The target is a putative signal transduction protein with CBS domains, from Gammaproteobacteria.

Here is its sequence: MSAPKVTVQQVMTHRFVALDGIATVAEGVRQLREAGADALIINKRDSHDEYGLVLLSDIGKQVVARDRAADRVNLYEVMTKPVVSVSPQMDIRYCARLFERFSINQAPVEEAGAIVGLVSYRDLVLRGLE

And here is the starting minibinder: MDEPERQAIQIIEFFEEYKEYGEFGNPENLEKVFRNLFKRLKREYRRRHHSHDHHDDRYDDEFDRFIEGMENGEDVDDFFEFFEEFFKQ

Co-folded model of the target and the binder:
Amino acid sequence: MSAPKVTVQQVMTHRFVALDGIATVAEGVRQLREAGADALIINKRDSHDEYGLVLLSDIGKQVVARDRAADRVNLYEVMTKPVVSVSPQMDIRYCARLFERFSINQAPVEEAGAIVGLVSYRDLVLRGLE
Amino acid sequence: MDEPERQAIQIIEFFEEYKEYGEFGNPENLEKVFRNLFKRLKREYRRRHHSHDHHDDRYDDEFDRFIEGMENGEDVDDFFEFFEEFFKQ
């Protein structure tokens, strides 16, 4: 391929919310709505911990579908952990291969231990294929 | 082939493909992706088998050693033996 490399950093979204896992789903949904974000990052509890990720589909499957009270469910109960994060410098082709190979639809973008964005198939396609 | 063994093969194949394309960027980023995929596999295996063994820390140094070996082009057969032993417990 002779096209210039397109990186995760070039297509990722900076719209994300980070919360402690002890926050409720109700609080998480309120913050997602306010920020216009589609996923929550769940903060590490300590330096040996990993980030967590809560997608809208996680809430849909584990709270809405089960008729649970969102103010009685904590985010740690519905999160994916550990989450596979990607680097900002990763070529989007390899990011898409990672997603396909391991059934990942969205990943945090991590740089030097900090979350700097989120990347999804939507981002890879709509921004990566210009 | 057992499901965890298939997933281990997929992780190894992904790592080798990544090296082939020459797009590893920062080696720490590749190492972290691989480490987290392996942790996900370990968690899934334990959830399915309800393992009593919670000595994940015992394997962390060995895991780092295998990642380093893969980056240096060491024989993948040793890596398969590690995964087989780990998932056969």
């Amino acid at each position: 391929m002779s096209a210039p490399k397109v990186t995760v950093q070039q297509v990722m979204t900076h719209r994300f919310v980070a919360l402690d896992g002890i926050a409720t789903v109700a609080e998480g949904v309120r913050q997602l709505r306010e920020a216009g974000a589609d996923a929550l990052i769940i903060n590490k509890r300590d330096s040996h911990d990993e980030y967590g990720l809560v997608l809208l589909s996680d809430i849909g499957k584990q709270v809405v579908a089960r008729d649970r009270a969102a103010d009685r469910v904590n985010l740690y109960e519905v999160m994916t952990k550990p989450v596979v994060s990607v680097s900002p410098q990763m070529d989007i082709r390899y990011c898409a291969r990672l997603f396909e190979r391991f059934s990942i639809n969205q990943a945090p973008v991590e740089e030097a231990g900090a979350i700097v964005g989120l990347v999804s198939y939507r981002d890879l396609v709509l921004r990566g294929l210009e | 082939m057992d499901e965890p063994e298939r997933q281990a093969i997929q992780i190894i194949e992904f790592f080798e493909e990544y090296k082939e394309y020459g797009e590893f960027g920062n080696p720490e980023n590749l190492e972290k992706v691989f480490r987290n995929l392996f942790k996900r596999l370990k968690r899934e295996y334990r959830r399915r088998h309800h393992s009593h063994d919670h000595h994940d820390d015992r394997y962390d140094d060995e895991f780092d050693r295998f990642i380093e070996g893969m980056e240096n082009g060491e024989d993948v057969d040793d890596f398969f033996e590690f995964f087989e032993e780990f998932f056969k417990q």

Every structure and binding outcome that follows is a computed estimate, and none has been measured.

Our first mutant carries the swaps Y21→N and R40→H. Its predicted affinity stands below that of the template, our best design so far, which for now is the starting binder. In the template, Y21 on helix 1 rests against target Y94 and R97, while R40 on helix 2 grazes target P82, F102 and I104. The mutant cannot be placed reliably, so we can only suspect that the shorter side chains cover less surface.

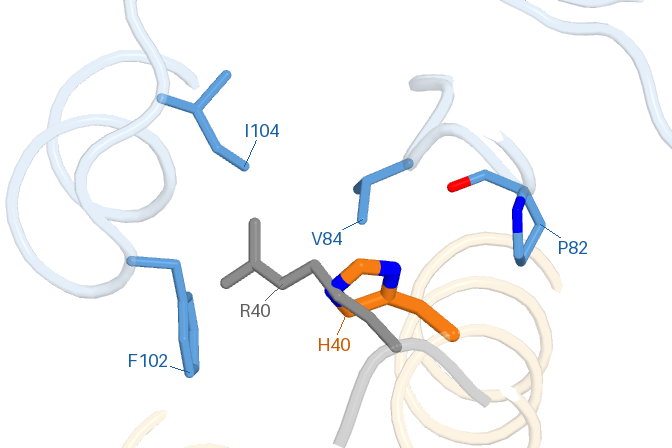
R40→H near target P82, V84, F102 and I104, with the old side chain gray, the new one orange and target residues blue. Only one of the repeated predictions is pictured each time, with dashes for its possible hydrogen bonds; the discussion ignores those that don't recur across predictions.

Carrying Y21→H and L37→N, the binder forms a weaker predicted interaction than the template does. Its L37, on helix 2, normally lies against target V84 and F102. No dependable complex emerges, but a polar amide seems a poor partner for those greasy side chains, and losing the tyrosine may contribute.

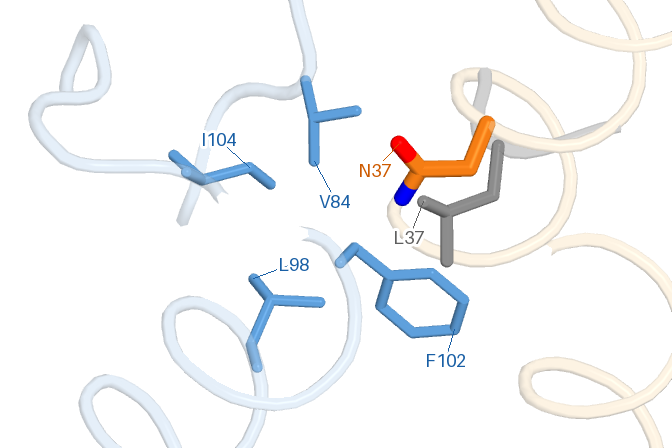
L37→N, laid onto the template's pose, near target V84, L98, F102 and I104.

Following Y21→M and K32→N, computed affinity is roughly maintained. The methionine only brushes target R97, giving up the tyrosine's contact with target Y94. On helix 2, position 32 trades contact with target E110 for a hydrogen bond to target S85. Perhaps loss and gain cancel; we keep the template.

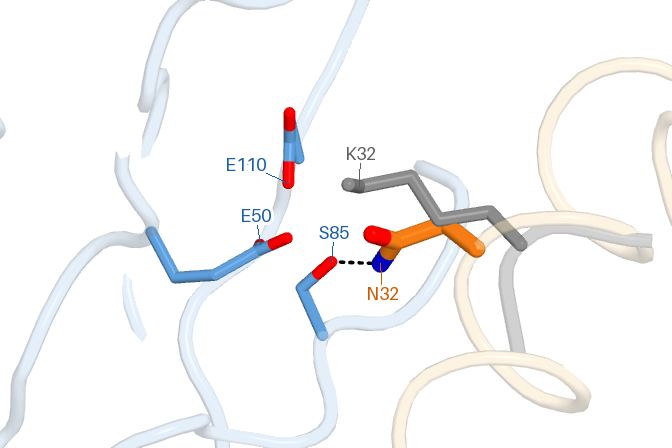
K32→N with target E50, S85 and E110.

The mutant with K32→P and R40→A is expected to lose affinity. It gives up the lysine beside target E110 and the arginine skimming target F102, and its position on the target is uncertain. Proline lacks the backbone NH that a helix uses for hydrogen bonding, so it may also distort helix 2.

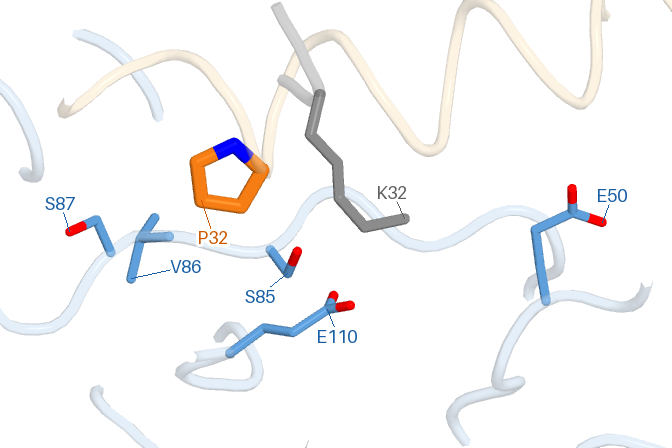
K32→P with target E50, S85, V86, S87 and E110.

Now set I11→K and R43→L against the template: the predicted advantage goes to the template. There, I11 on helix 1 touches target F102, and R43 on helix 2 hydrogen-bonds to the backbone of target K81. We have no trustworthy new contacts, though a charge in place of a hydrophobic contact could be costly.

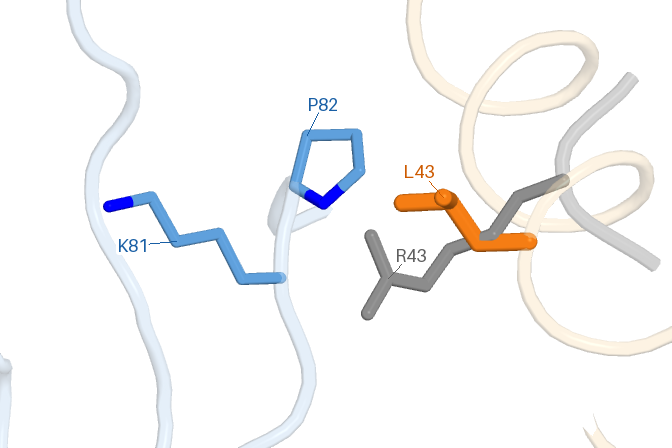
R43→L beside target K81 and P82.

After Y18→R and R43→E, predicted affinity stands above the template's. On helix 1, arginine lies against target Y94 as the tyrosine did, while E43 lets go of the target K81 backbone, so that hydrogen bond appears dispensable. Elsewhere, binder E20 gains a salt bridge to target R97, and binder Y21 reaches target D91 and R93. A better-seated helix 1 may explain the gain, though we cannot credit either swap alone. Both enter the template.

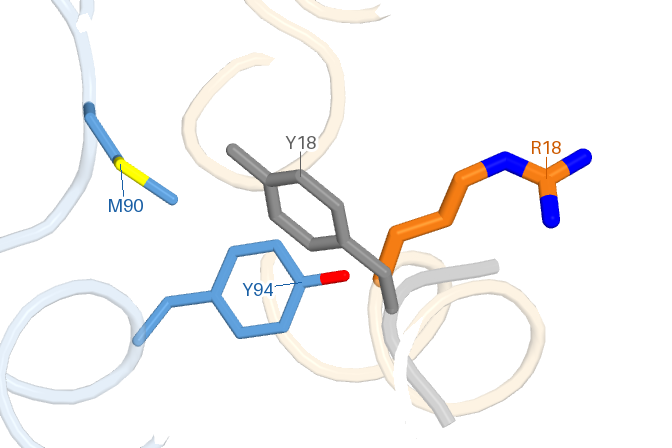
Y18→R beside target M90 and Y94.

With Q10→L and R18→H, both on helix 1, the modelled interaction is far weaker than the new template's. Binder Q10 had been leaning on target R101 and F102, and R18 on target Y94. The mutant finds no convincing fit; possibly leucine suits the charged R101 less well, or histidine lacks arginine's reach.

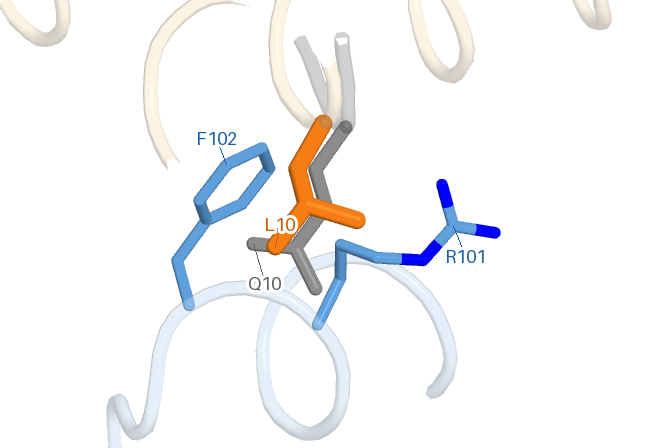
Q10→L beside target R101 and F102.

Following R35→E and L37→K on helix 2, computed affinity decreases sharply. In the template, R35 just reaches target E50, and L37 nestles among target V84, L98 and F102. Without a reliable complex, I can only suggest two penalties: an acid near an acid, and a charge pushed into a hydrophobic patch.

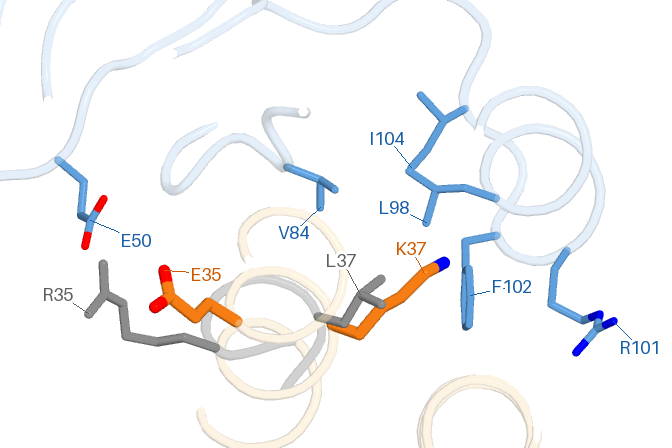
L37→K and R35→E, laid onto the template's pose, near target E50, V84, L98 and F102.

The E13→R and E17→L mutant is predicted to lose a great deal of affinity. On the template's helix 1, E17 forms salt bridges with target R97 and R101, and E13 sits at the fringe of R101. The new arrangement is unresolved, but removing both acids and adding a positive charge probably spoils the match to these arginines.

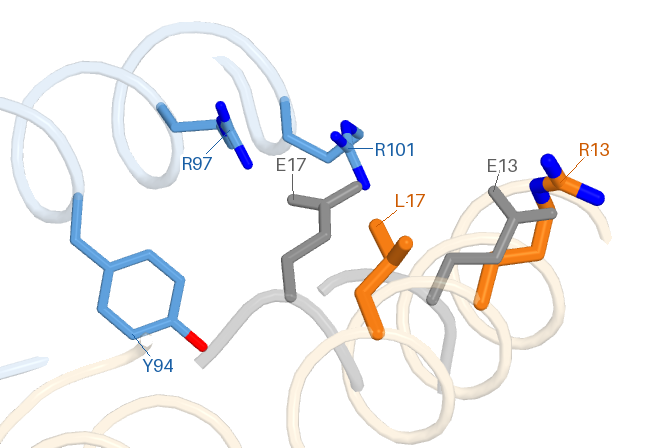
E17→L and E13→R, laid onto the template's pose, near target Y94, R97 and R101.

Take F14→V with L37→F versus the template, and predicted binding heavily favors the template. Its F14, on helix 1, sits among target Y94, R97, L98 and F102, and its L37 shares the last two. The mutant has no clear placement. Valine may leave a hollow that a bulkier residue on the other helix cannot fill.

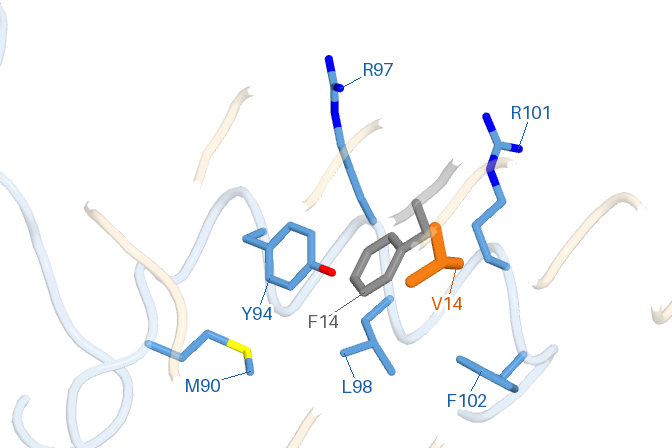
F14→V among target Y94, R97, L98 and F102.

After V33→M and Y59→V, modelled affinity stands above the template's. On helix 2, valine scarcely reaches target S85, V86 and L98, whereas the longer, flexible methionine settles against target M90 and L98. Binder F24 gains a backbone hydrogen bond to target S87 and binder N36 meets target P82, while binder Q10 and N29 lose touch with target R101 and S87, respectively. Position 59, on helix 3, makes no lasting target contact either way, so methionine is the likelier cause, though it is not tested alone. We carry both forward.

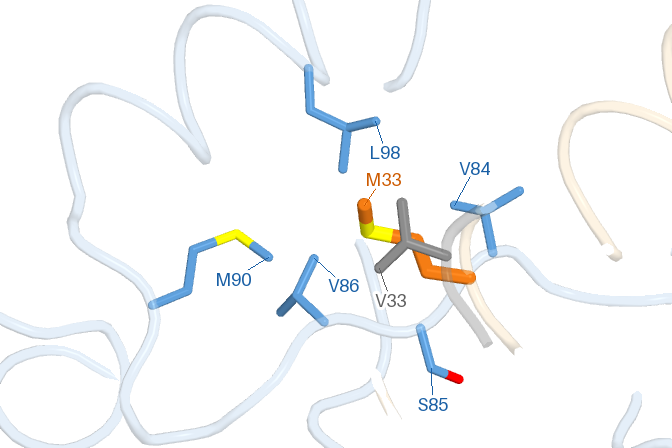
V33→M with target V84, S85, V86, M90 and L98.

Carrying M33→Y and F34→M, the binder is expected to interact far more weakly than this template. That exchanges the methionine against target M90 and L98, along with a neighbor that grazes target Y94. No credible complex results; a rigid, polar-tipped ring may not fit where methionine can bend.

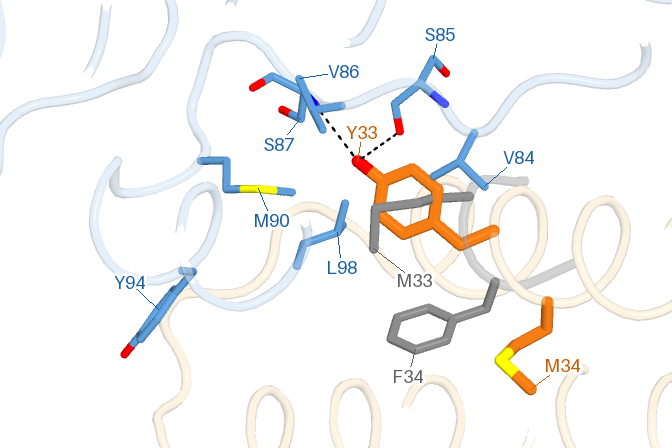
M33→Y and F34→M near target M90, Y94 and L98.

With M33→N and N36→W, predicted affinity falls steeply. Template N36, on helix 2, touches target P82 and hydrogen-bonds to target E50 and the target V83 backbone. The mutant's contacts are uncertain, but tryptophan is unlikely to reproduce those bonds, and asparagine at 33 probably forfeits methionine's hydrophobic packing.

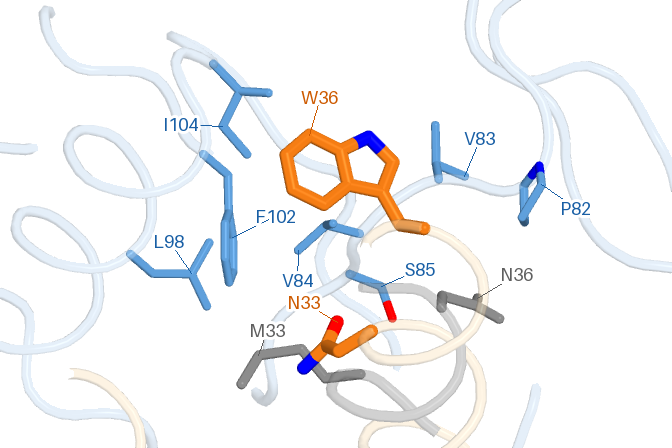
N36→W and M33→N near target P82, V83, V84 and L98.

The R18→Q and R40→Y mutant is computed to lose much of its affinity. The template's arginines rest on target Y94 and V84, respectively. Glutamine would give up any attraction between a cation and the Y94 ring, and tyrosine might crowd the surface near V84. With no dependable placement, the contacts cannot settle it.

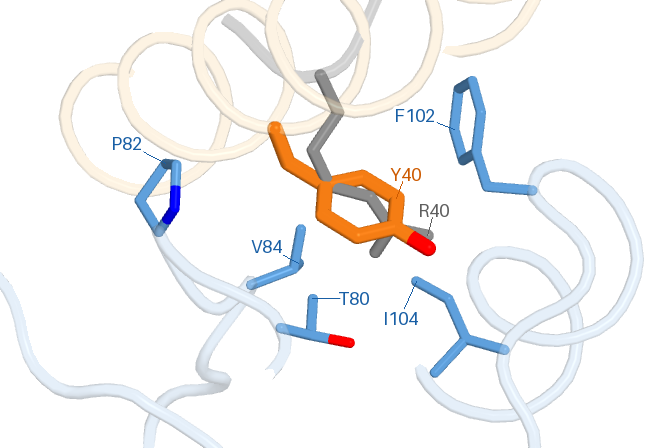
R40→Y near target T80, P82, V84, F102 and I104.

Compare F14→Y plus N36→R with the template, and the template has a large predicted advantage. The mutant's binding geometry is unclear. An added hydroxyl may be unwelcome where binder F14 meets target L98 and F102, and arginine may be too long to keep binder N36's bond to the target V83 backbone.

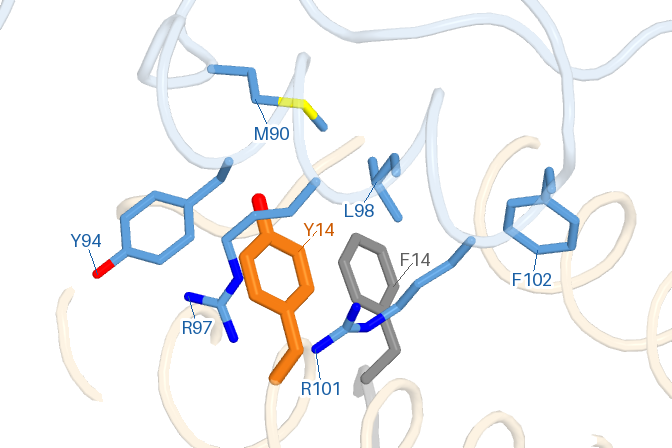
F14→Y among target Y94, R97, L98 and F102.

After Y21→K and R40→L, expected affinity stands far below the template's. By now, binder Y21 spreads across target D91, R93 and Y94 and hydrogen-bonds to target R97, while binder R40 touches target V84. We cannot place the mutant with confidence, but lysine plausibly meets repulsion from those target arginines.

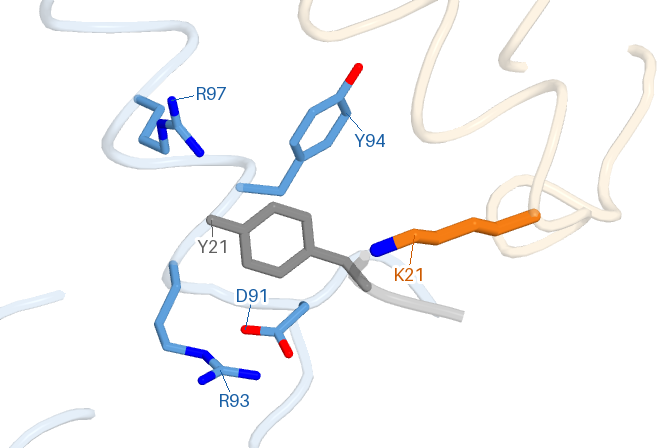
Y21→K, laid onto the template's pose, near target D91, R93, Y94 and R97.

Carrying F15→A and F24→L, the binder forms a stronger predicted interaction than the template. Position 15, on helix 1, only skims target Y94 before and after. In the loop, F24 had touched target M90 and Y94 and made a backbone hydrogen bond to target S87, yet leucine holds no steady contact. Binder Q10 regains target R101, and binder K32 stops packing against target E110, though a salt bridge links them. These contacts do not readily explain the gain. Both swaps stay.

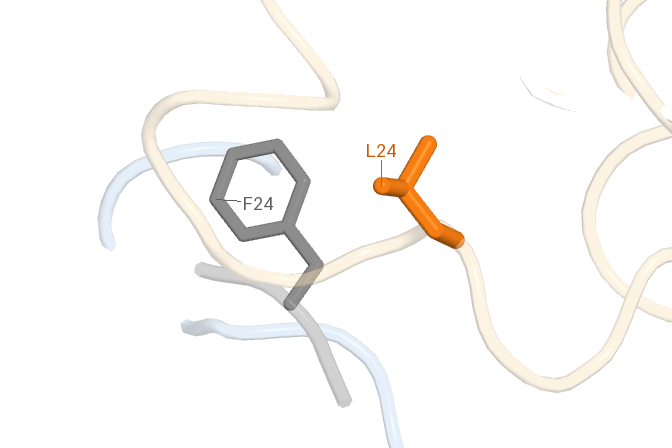
F24→L, with the old binder laid onto the new pose and no target residue close enough to draw.

That gives us the best design overall, with F15→A, Y18→R, F24→L, V33→M, R43→E and Y59→V. Its interface is confidently modelled, and its predicted binding is far better than at the start.

Here is its sequence: MDEPERQAIQIIEFAEERKEYGELGNPENLEKMFRNLFKRLKEEYRRRHHSHDHHDDRVDDEFDRFIEGMENGEDVDDFFEFFEEFFKQ

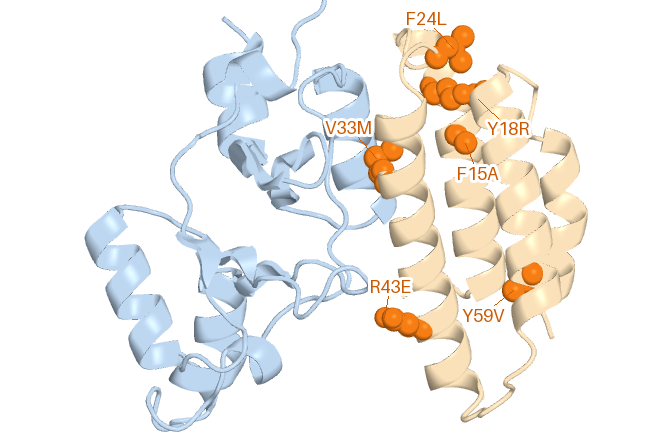
The whole final complex, with the target pale blue, the binder pale orange and side chains that differ from the start as orange spheres.

So what does this target want? Since the swaps come in pairs, our reading of each position is an inference. The predictions favor hydrophobic cover for target V84, M90, L98 and F102, supplied by the binder's isoleucine at 11, phenylalanine at 14, flexible methionine at 33 and leucine at 37. Beside that patch, they favor acids at binder 17 and 20 facing target R97, with 17 also reaching target R101, and arginine at 18 and tyrosine at 21 against target Y94. Along helix 2, the best model uses binder N36 and R40 to hydrogen-bond to the target backbone at V83 and F102, and binder lysines 32 and 39 to pair with target E50.

The predictions disfavor mutants that put charged or polar groups into the hydrophobic patch, change the size of binder 14, add bulk at 36, place proline in helix 2, or bring positive charge toward the target's arginines. They do allow us to give up binder F15, F24 and R43, so a contact seen in a model is not always one the design needs.